Designing a nanobody against a DUF1292 domain-containing protein

The target is a DUF1292 domain-containing protein from Negativicutes: MKVRYIGPNQGVDAFTSNKIYAVVGVKVPWIKIIDDSGEDYVYLINEPRLLDSEVSGKFEIVEDDENGTLKKAFDEAKKWANPN

The starting nanobody, numbered sequentially along its chain, is: QVQLVESGGGLVQTGDSLRLSCAASGRTSSIDPMGWFRQAPGKERELVAAISKDSPNTYYADFAKGRFTISRDNAKNMLYLRMSSLKPEDTAVYYCAAYVLVPVGLKKKLKIYWGQGTQVTVSS

The two are predicted to dock like this:
């Protein structure tokens, strides 16, 4: 499973604009990604940014598994991002 | 930093009800969500149900809908699973899970704490 980060670069070792990242786990609303550091960290599916960044990018699905795990997670994350 | 202890498992018959409990201790204020997983022999551990802390949203696996109820008592740091209409295919070790979002510098890791499990056996 893979996503593309679209947005401003995040720090020196988190995300680079337009770069593709391996997804190594999904727990809605979080996604576990091997970022630019080479280590796994979790990010919000709908708000991929460092804690001190005021500007977020977004993820695009590049490669999903045969069960559509990323697609389901992205759809479900919309519910978590809008709890009322 | 978080300890989870399950109880309430046992041997029951098809159609019976059973209530599992999970006591959480340690640094419990940062736990969100909590859930129940199960693992049958020769199968991978699978999610049964999950519950959020503050706005109690619940999730149930398809096999649990209508038969199982997850609940949480934040004051007592307890998680519960009421299981009804039990079937032999519900036979498994049931695990309590607690999710903790841990800051690491400007990033976060999601840590999952597990209990030791409690056996549920449903005879025909």
């Amino acid at each position: 499973m893979k996503v593309r980060y679209i947005g401003p670069n995040q720090g020196v070792d988190a995300f680079t604009s337009n770069k593709i990242y391996a997804v190594v786990g999904v727990k809605v609303p979080w996604i576990k990604i091997i970022d630019d550091s080479g280590e796994d960290y979790v990010y919000l599916i709908n708000e991929p940014r460092l804690l001190d960044s005021e500007v977020s990018g977004k993820f695009e699905i590049v490669e999903d598994d045969e069960n559509g795990t990323l697609k389901k997670a992205f759809d479900e994350a919309k519910k978590w991002a809008n709890p009322n | 930093q978080v300890q989870l202890v399950e109880s309430g498992g046992g041997l029951v018959q098809t159609g019976d009800s059973l209530r599992l409990s999970c006591a959480a201790s340690g640094r419990t204020s940062s736990i969100d969500p909590m859930g129940w997983f199960r693992q049958a022999p020769g199968k991978e551990r699978e999610l049964v149900a999950a519950i959020s802390k503050d706005s109690p949203n619940t999730y149930y696996a398809d096999f649990a809908k209508g038969r199982f109820t997850i609940s949480r008592d934040n004051a007592k740091n307890m998680l519960y699973l009421r299981m009804s209409s039990l079937k032999p295919e519900d036979t498994a070790v049931y695990y309590c899970a607690a999710y903790v979002l841990v800051p690491v510098g400007l990033k976060k890791k999601l840590k999952i704490y597990w209990g030791q499990g409690t056996q549920v056996t449903v005879s025909s």

All structures and binding effects described here are computed, and none has been measured.

1. With Gly105→Ser/Lys109→Leu/Leu110→Val in the binder's CDR3, predicted affinity falls. Neither the starting design nor this variant can be placed reliably on the target, so there are no contacts to explain the difference. The starting design remains the parent.

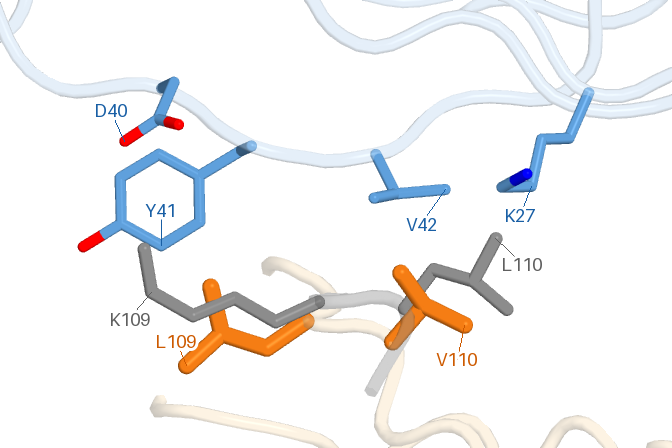
Lys109→Leu/Leu110→Val near target Lys27, Asp40, Tyr41 and Val42, with old side chains gray, new ones orange and target residues blue. These views use one predicted model apiece and draw its polar contacts as dashes; the text goes by what most predictions agree on, which may be fewer bonds.

2. The next variant carries Ser52→Ile in CDR2 and Val104→Gln/Leu106→Arg in CDR3, and its predicted affinity also falls. Two greasy CDR3 side chains become polar, but the binding mode is still uncertain and the cause cannot be traced. The swaps are dropped.

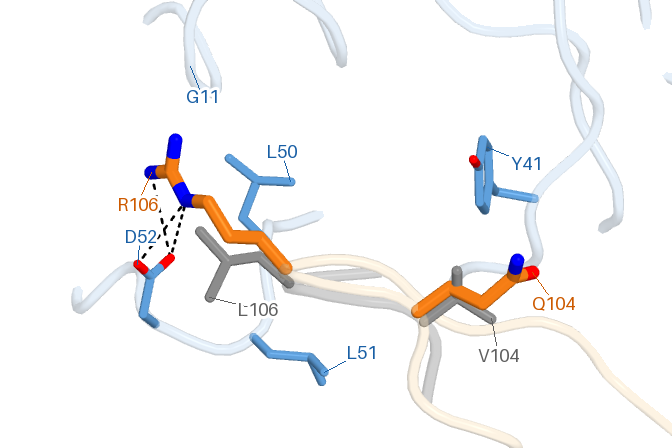
Val104→Gln/Leu106→Arg near target Tyr41, Leu50, Leu51 and Asp52.

3. Predicted affinity rises with Ala50→Gly/Lys108→Ala, and a credible complex appears. In CDR3, Ala108 forms a main-chain hydrogen bond with Val42 on a target strand, while Gly50 in CDR2 only grazes target Trp80. Any residue with a free backbone could make that bond, so removing the long lysine may simply let the chains approach, although the two swaps cannot be separated here. This variant becomes the parent.

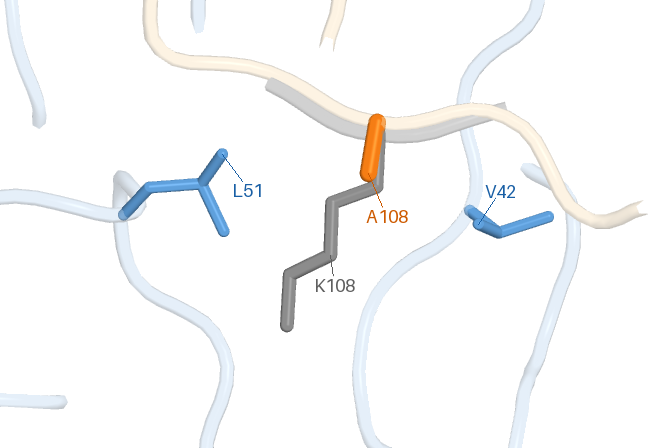
Lys108→Ala beside target Val42 and Leu51.

4. Asn57→Lys/Ala108→Pro makes predicted affinity fall. In the parent, CDR2 Asn57 rests on target Pro83 and Ala108 bonds to the backbone of target Val42; the variant has no dependable placement. Proline lacks an amide hydrogen and restricts the backbone, which could spoil that pairing, though it is not tested alone. Neither swap is kept.

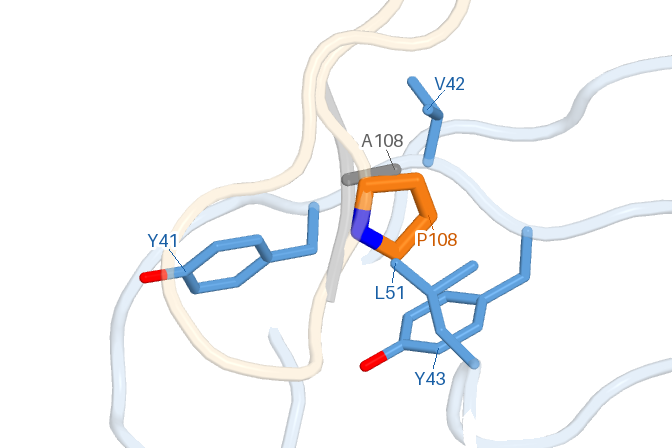
Ala108→Pro near target Tyr41, Val42, Tyr43 and Leu51.

5. For Ile51→Phe/Asn57→Tyr/Leu106→Ile, predicted affinity falls and the binding mode becomes uncertain. The parent's Ile51 brushes target Trp80, and its Asn57 meets Pro83. Its Leu106 lies against target Leu50 and Asp52 and makes a main-chain hydrogen bond with Leu51. Either the new CDR2 rings or isoleucine's branch next to the backbone might disturb this fit. The parent stands.

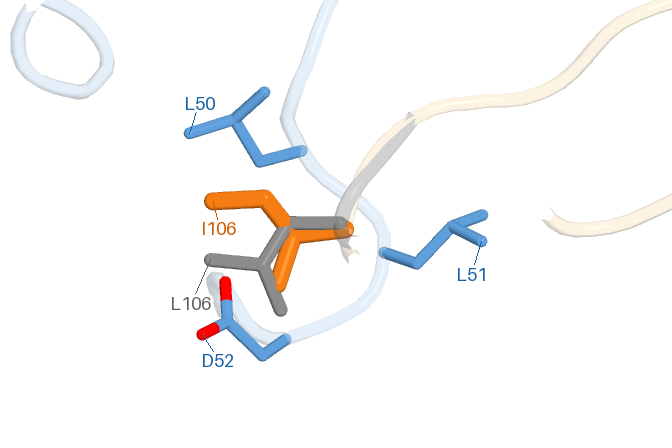
Leu106→Ile beside target Leu50, Leu51 and Asp52.

6. A single CDR3 swap, Tyr99→Ile, causes predicted affinity to fall. The tyrosine lies against target Trp30, whereas the isoleucine variant finds no reliable position. A purely hydrocarbon side chain seems a poor replacement here, and it is discarded.

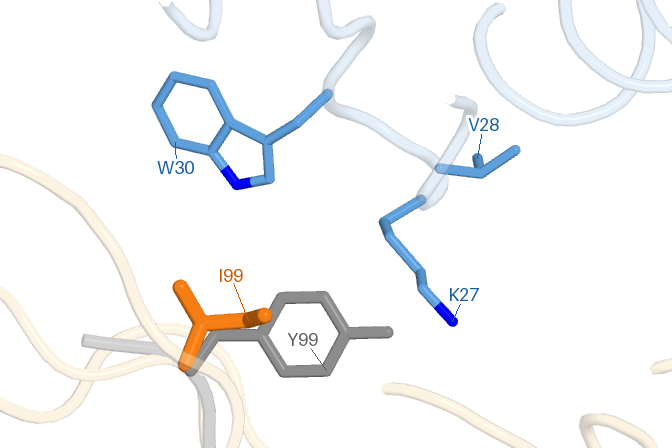
Tyr99→Ile near target Lys27, Val28 and Trp30, with the variant overlaid on the parent's pose.

7. With Lys107→Tyr in CDR3, predicted affinity falls sharply. The lysine forms salt bridges with target Asp13 and Asp35, hydrogen-bonds to the Asp13 backbone, and fits against Ala14, Tyr41 and Leu50. Tyrosine gives no trustworthy complex, probably because it is both uncharged and too bulky for this acidic site. The parent keeps its lysine.

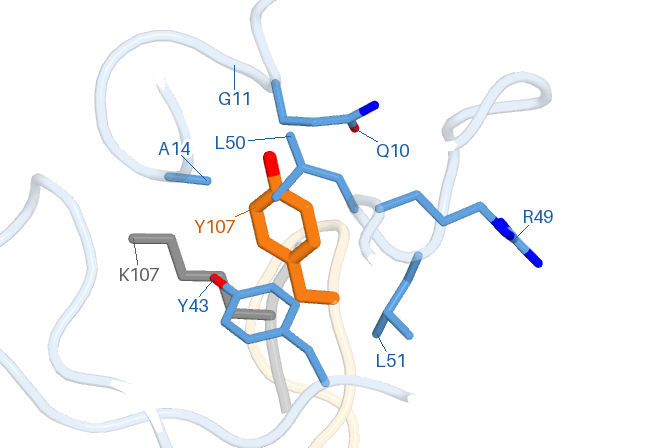
Tyr107 in place of lysine near target Ala14, Tyr43, Leu50 and Leu51, overlaid on the parent's pose.

8. Predicted affinity falls when the CDR3 swap is Leu110→Glu. Leucine covers target Trp30 and Val42, and without it the binder's placement is unclear. Burying a carboxylate against these nonpolar groups would cost hydration, a likely reason for the loss. Leu110 stays.

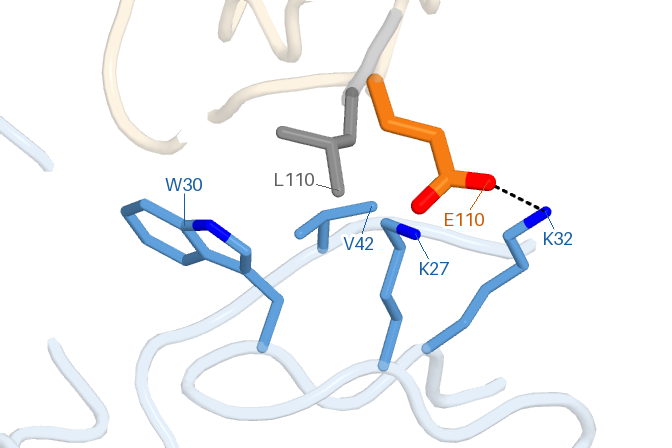
Leu110→Glu near target Lys27, Trp30, Lys32 and Val42.

9. The combination Asn57→Lys/Leu106→Gly/Lys107→Ile brings a steep fall in predicted affinity, with no convincing complex. Glycine has no side chain to lay against target Leu50 and Asp52, and isoleucine offers nothing polar to Asp13 and Asp35. These losses plausibly matter more than altering the contact between binder Asn57 and target Pro83, but the shares are unknown. All three swaps are dropped.

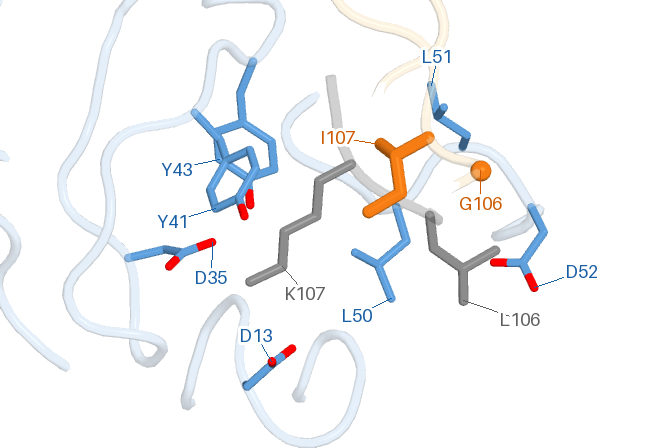
Leu106→Gly/Lys107→Ile near target Asp13, Asp35, Tyr41 and Leu50, overlaid on the parent's pose.

10. Under Lys107→His, predicted affinity rises. The lysine's salt bridges give way to hydrogen bonds with target Asp13, Asp35 and Tyr43, and the packing against Asp13, Ala14, Tyr41 and Leu50 is preserved. Binder Pro103 also gains contact with target Leu51. The site therefore appears to reward a compact, well-placed hydrogen-bonding group more than a full positive charge, and imidazole supplies one in less space than tyrosine needs. This variant is the new parent.

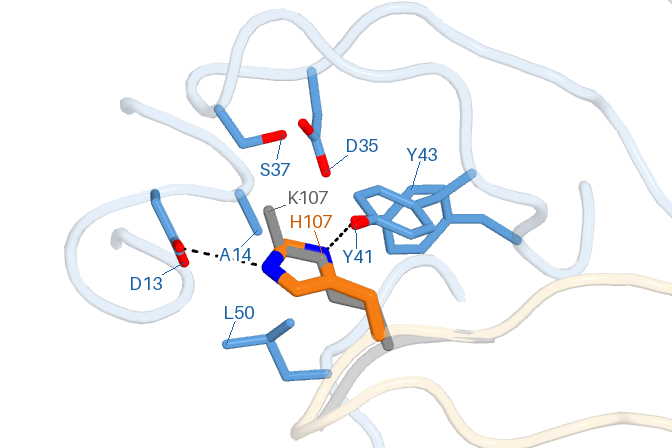
Lys107→His among target Asp13, Ala14, Asp35, Tyr41, Tyr43 and Leu50.

11. Tyr99→Asp is next, and predicted affinity rises again. Where tyrosine only packed against target Trp30, aspartate hydrogen-bonds to it and forms a salt bridge with Lys27. Elsewhere, binder Pro33 gains contact with target Pro29 and Trp30, and binder Ser52 with Trp80. Since isoleucine lost ground at position 99, the benefit probably comes from polar pairing and not merely from a smaller side chain. Asp99 is carried forward.

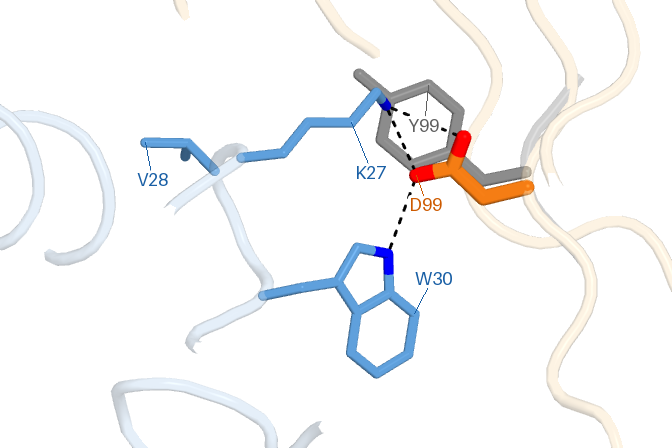
Tyr99→Asp beside target Lys27, Val28 and Trp30.

12. The reversion Gly50→Ala leaves predicted affinity essentially unchanged. The added methyl group turns a glancing contact with target Trp80 into real packing, without evident benefit. This suggests that Lys108→Ala drove the gain in variant 3, although the surrounding sequence has since changed. The parent retains Gly50.

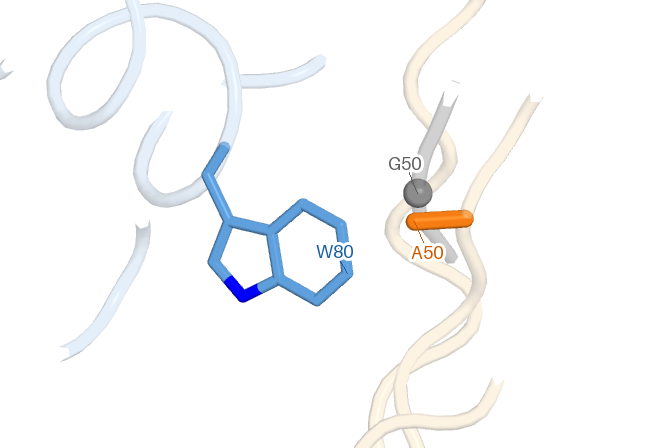
Gly50→Ala beside target Trp80.

13. Predicted affinity falls a long way with Gly50→Val/Gly105→Glu. The parent's glycines make only faint contact, Gly50 with target Trp80 and Gly105 with target Leu51, and the variant cannot be placed with confidence. Valine may overfill a space that accepts alanine, or CDR3 may need glycine's flexibility at position 105. The pair is discarded.

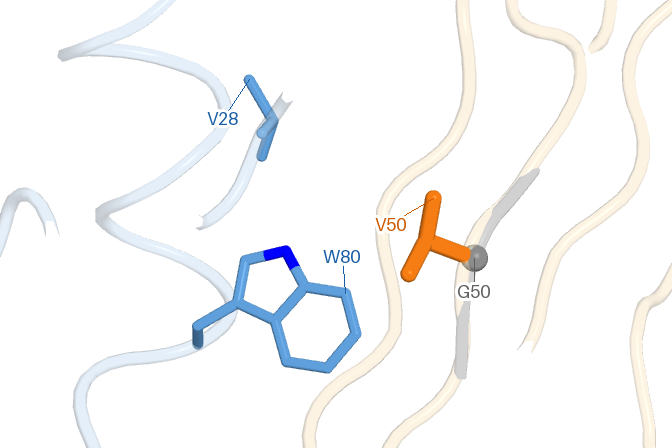
Gly50→Val near target Val28 and Trp80, overlaid on the parent's pose.

14. With Pro33→Ile in CDR1 and Asn57→Lys/Thr58→Ile in CDR2, predicted affinity rises. Ile33 keeps proline's contacts with target Pro29, Trp30 and Trp80. Asn57, by now hydrogen-bonded to the backbone of target Trp80, gives way to a lysine that forms a salt bridge with Glu47 and lies along Trp80 and Ala81. Thr58 scarcely reached target Lys79, whereas Ile58 makes a main-chain hydrogen bond with Ala81 and packs against Pro83. Binder Asp32 also meets target Trp30 and framework Asp62 pairs with target Lys79, while binder Ser52 leaves Trp80. No single swap can be credited, but the presence of Lys57 shows that a swap from losing combinations (variants 4 and 9) can work in another setting. All three pass to the new parent.

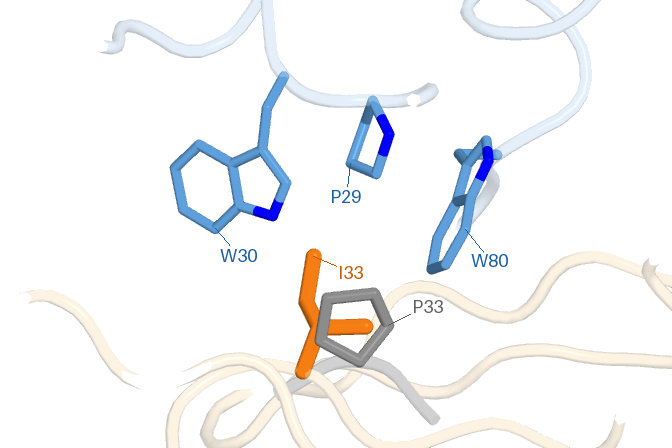
Pro33→Ile against target Pro29, Trp30 and Trp80.

15. Asp32→Glu adds one methylene to CDR1, and predicted affinity falls sharply. Aspartate rests on target Trp30, but glutamate holds no lasting contact and the binder shifts. Its Ile33 moves from target Pro29 to Leu44, and its Lys57 loses both Glu47 and Trp80. New contacts from binder Phe37 to target Trp30 and binder Leu47 to target Val28 evidently do not compensate. Side-chain length seems to matter here, since the charge is the same. Asp32 stays.

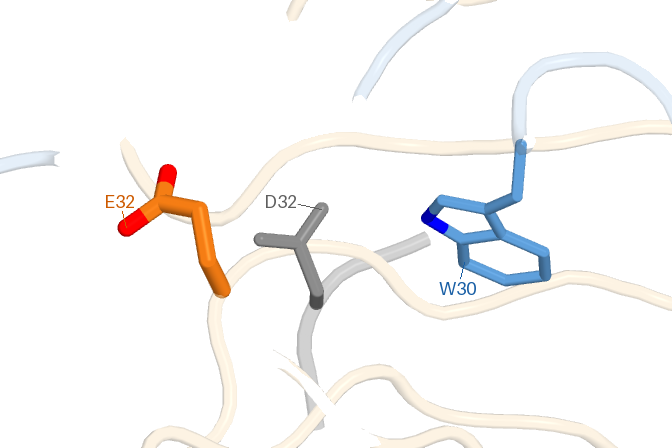
Asp32→Glu near target Trp30.

16. For Asp32→Glu/Asp99→Glu/Ala108→Thr, the fall in predicted affinity is again large, and no reliable complex remains. Glutamate may overshoot the bonds that Asp99 makes with target Lys27 and Trp30, and threonine may crowd the place where Ala108 pairs with target Val42 and touches Leu51. However, Asp32→Glu alone causes a large loss, so the other two swaps cannot be judged. The parent is kept.

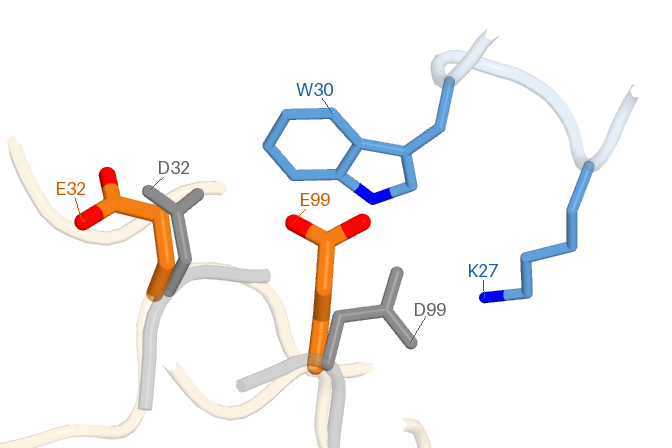
Asp32→Glu/Asp99→Glu near target Lys27 and Trp30, overlaid on the parent's pose.

The best design is variant 14, which carries Pro33→Ile/Ala50→Gly/Asn57→Lys/Thr58→Ile/Tyr99→Asp/Lys107→His/Lys108→Ala relative to the start. Its predicted affinity is far higher than the starting design's, though its modelled interface is only moderately certain.

Its sequence is: QVQLVESGGGLVQTGDSLRLSCAASGRTSSIDIMGWFRQAPGKERELVAGISKDSPKIYYADFAKGRFTISRDNAKNMLYLRMSSLKPEDTAVYYCAADVLVPVGLHAKLKIYWGQGTQVTVSS

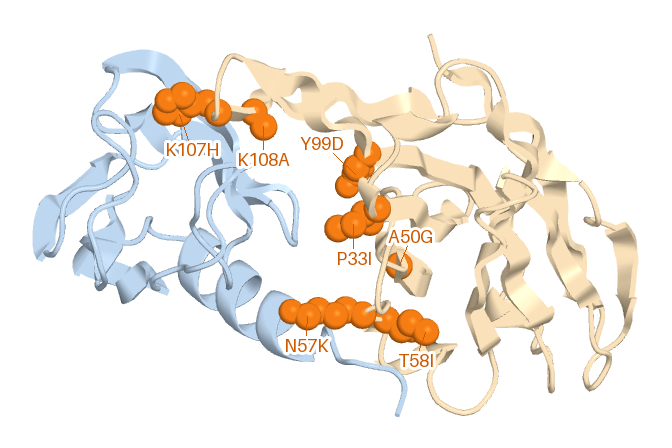
The final complex, with the target pale blue, the binder pale orange and side chains that differ from the start as orange spheres.

The predictions favor a binder whose CDR3 pairs its backbone with target Val42 and Leu51, using a small residue at position 108 and leucine at 106. They favor histidine at 107 for target Asp13, Asp35 and Tyr43, aspartate at 99 for target Lys27 and Trp30, and a nonpolar side chain at 110 over Trp30 and Val42. Binder Lys109 adds a salt bridge with target Asp40.

Outside CDR3, the preferred model has a short Asp32 against target Trp30, a nonpolar Ile33 spanning Pro29, Trp30 and Trp80, and glycine or alanine at position 50. Binder Lys57, Ile58, Tyr59 and Asp62 engage target Glu47 and the stretch from Glu76 to Pro83, though their separate contributions are untested.

The clearest swaps to avoid are tyrosine at 107, isoleucine at 99, and glutamate at 32 or 110. Proline or threonine at 108, valine at 50, glutamate at 105 and replacements for Leu106 are disfavored less surely, because they appear only alongside other swaps.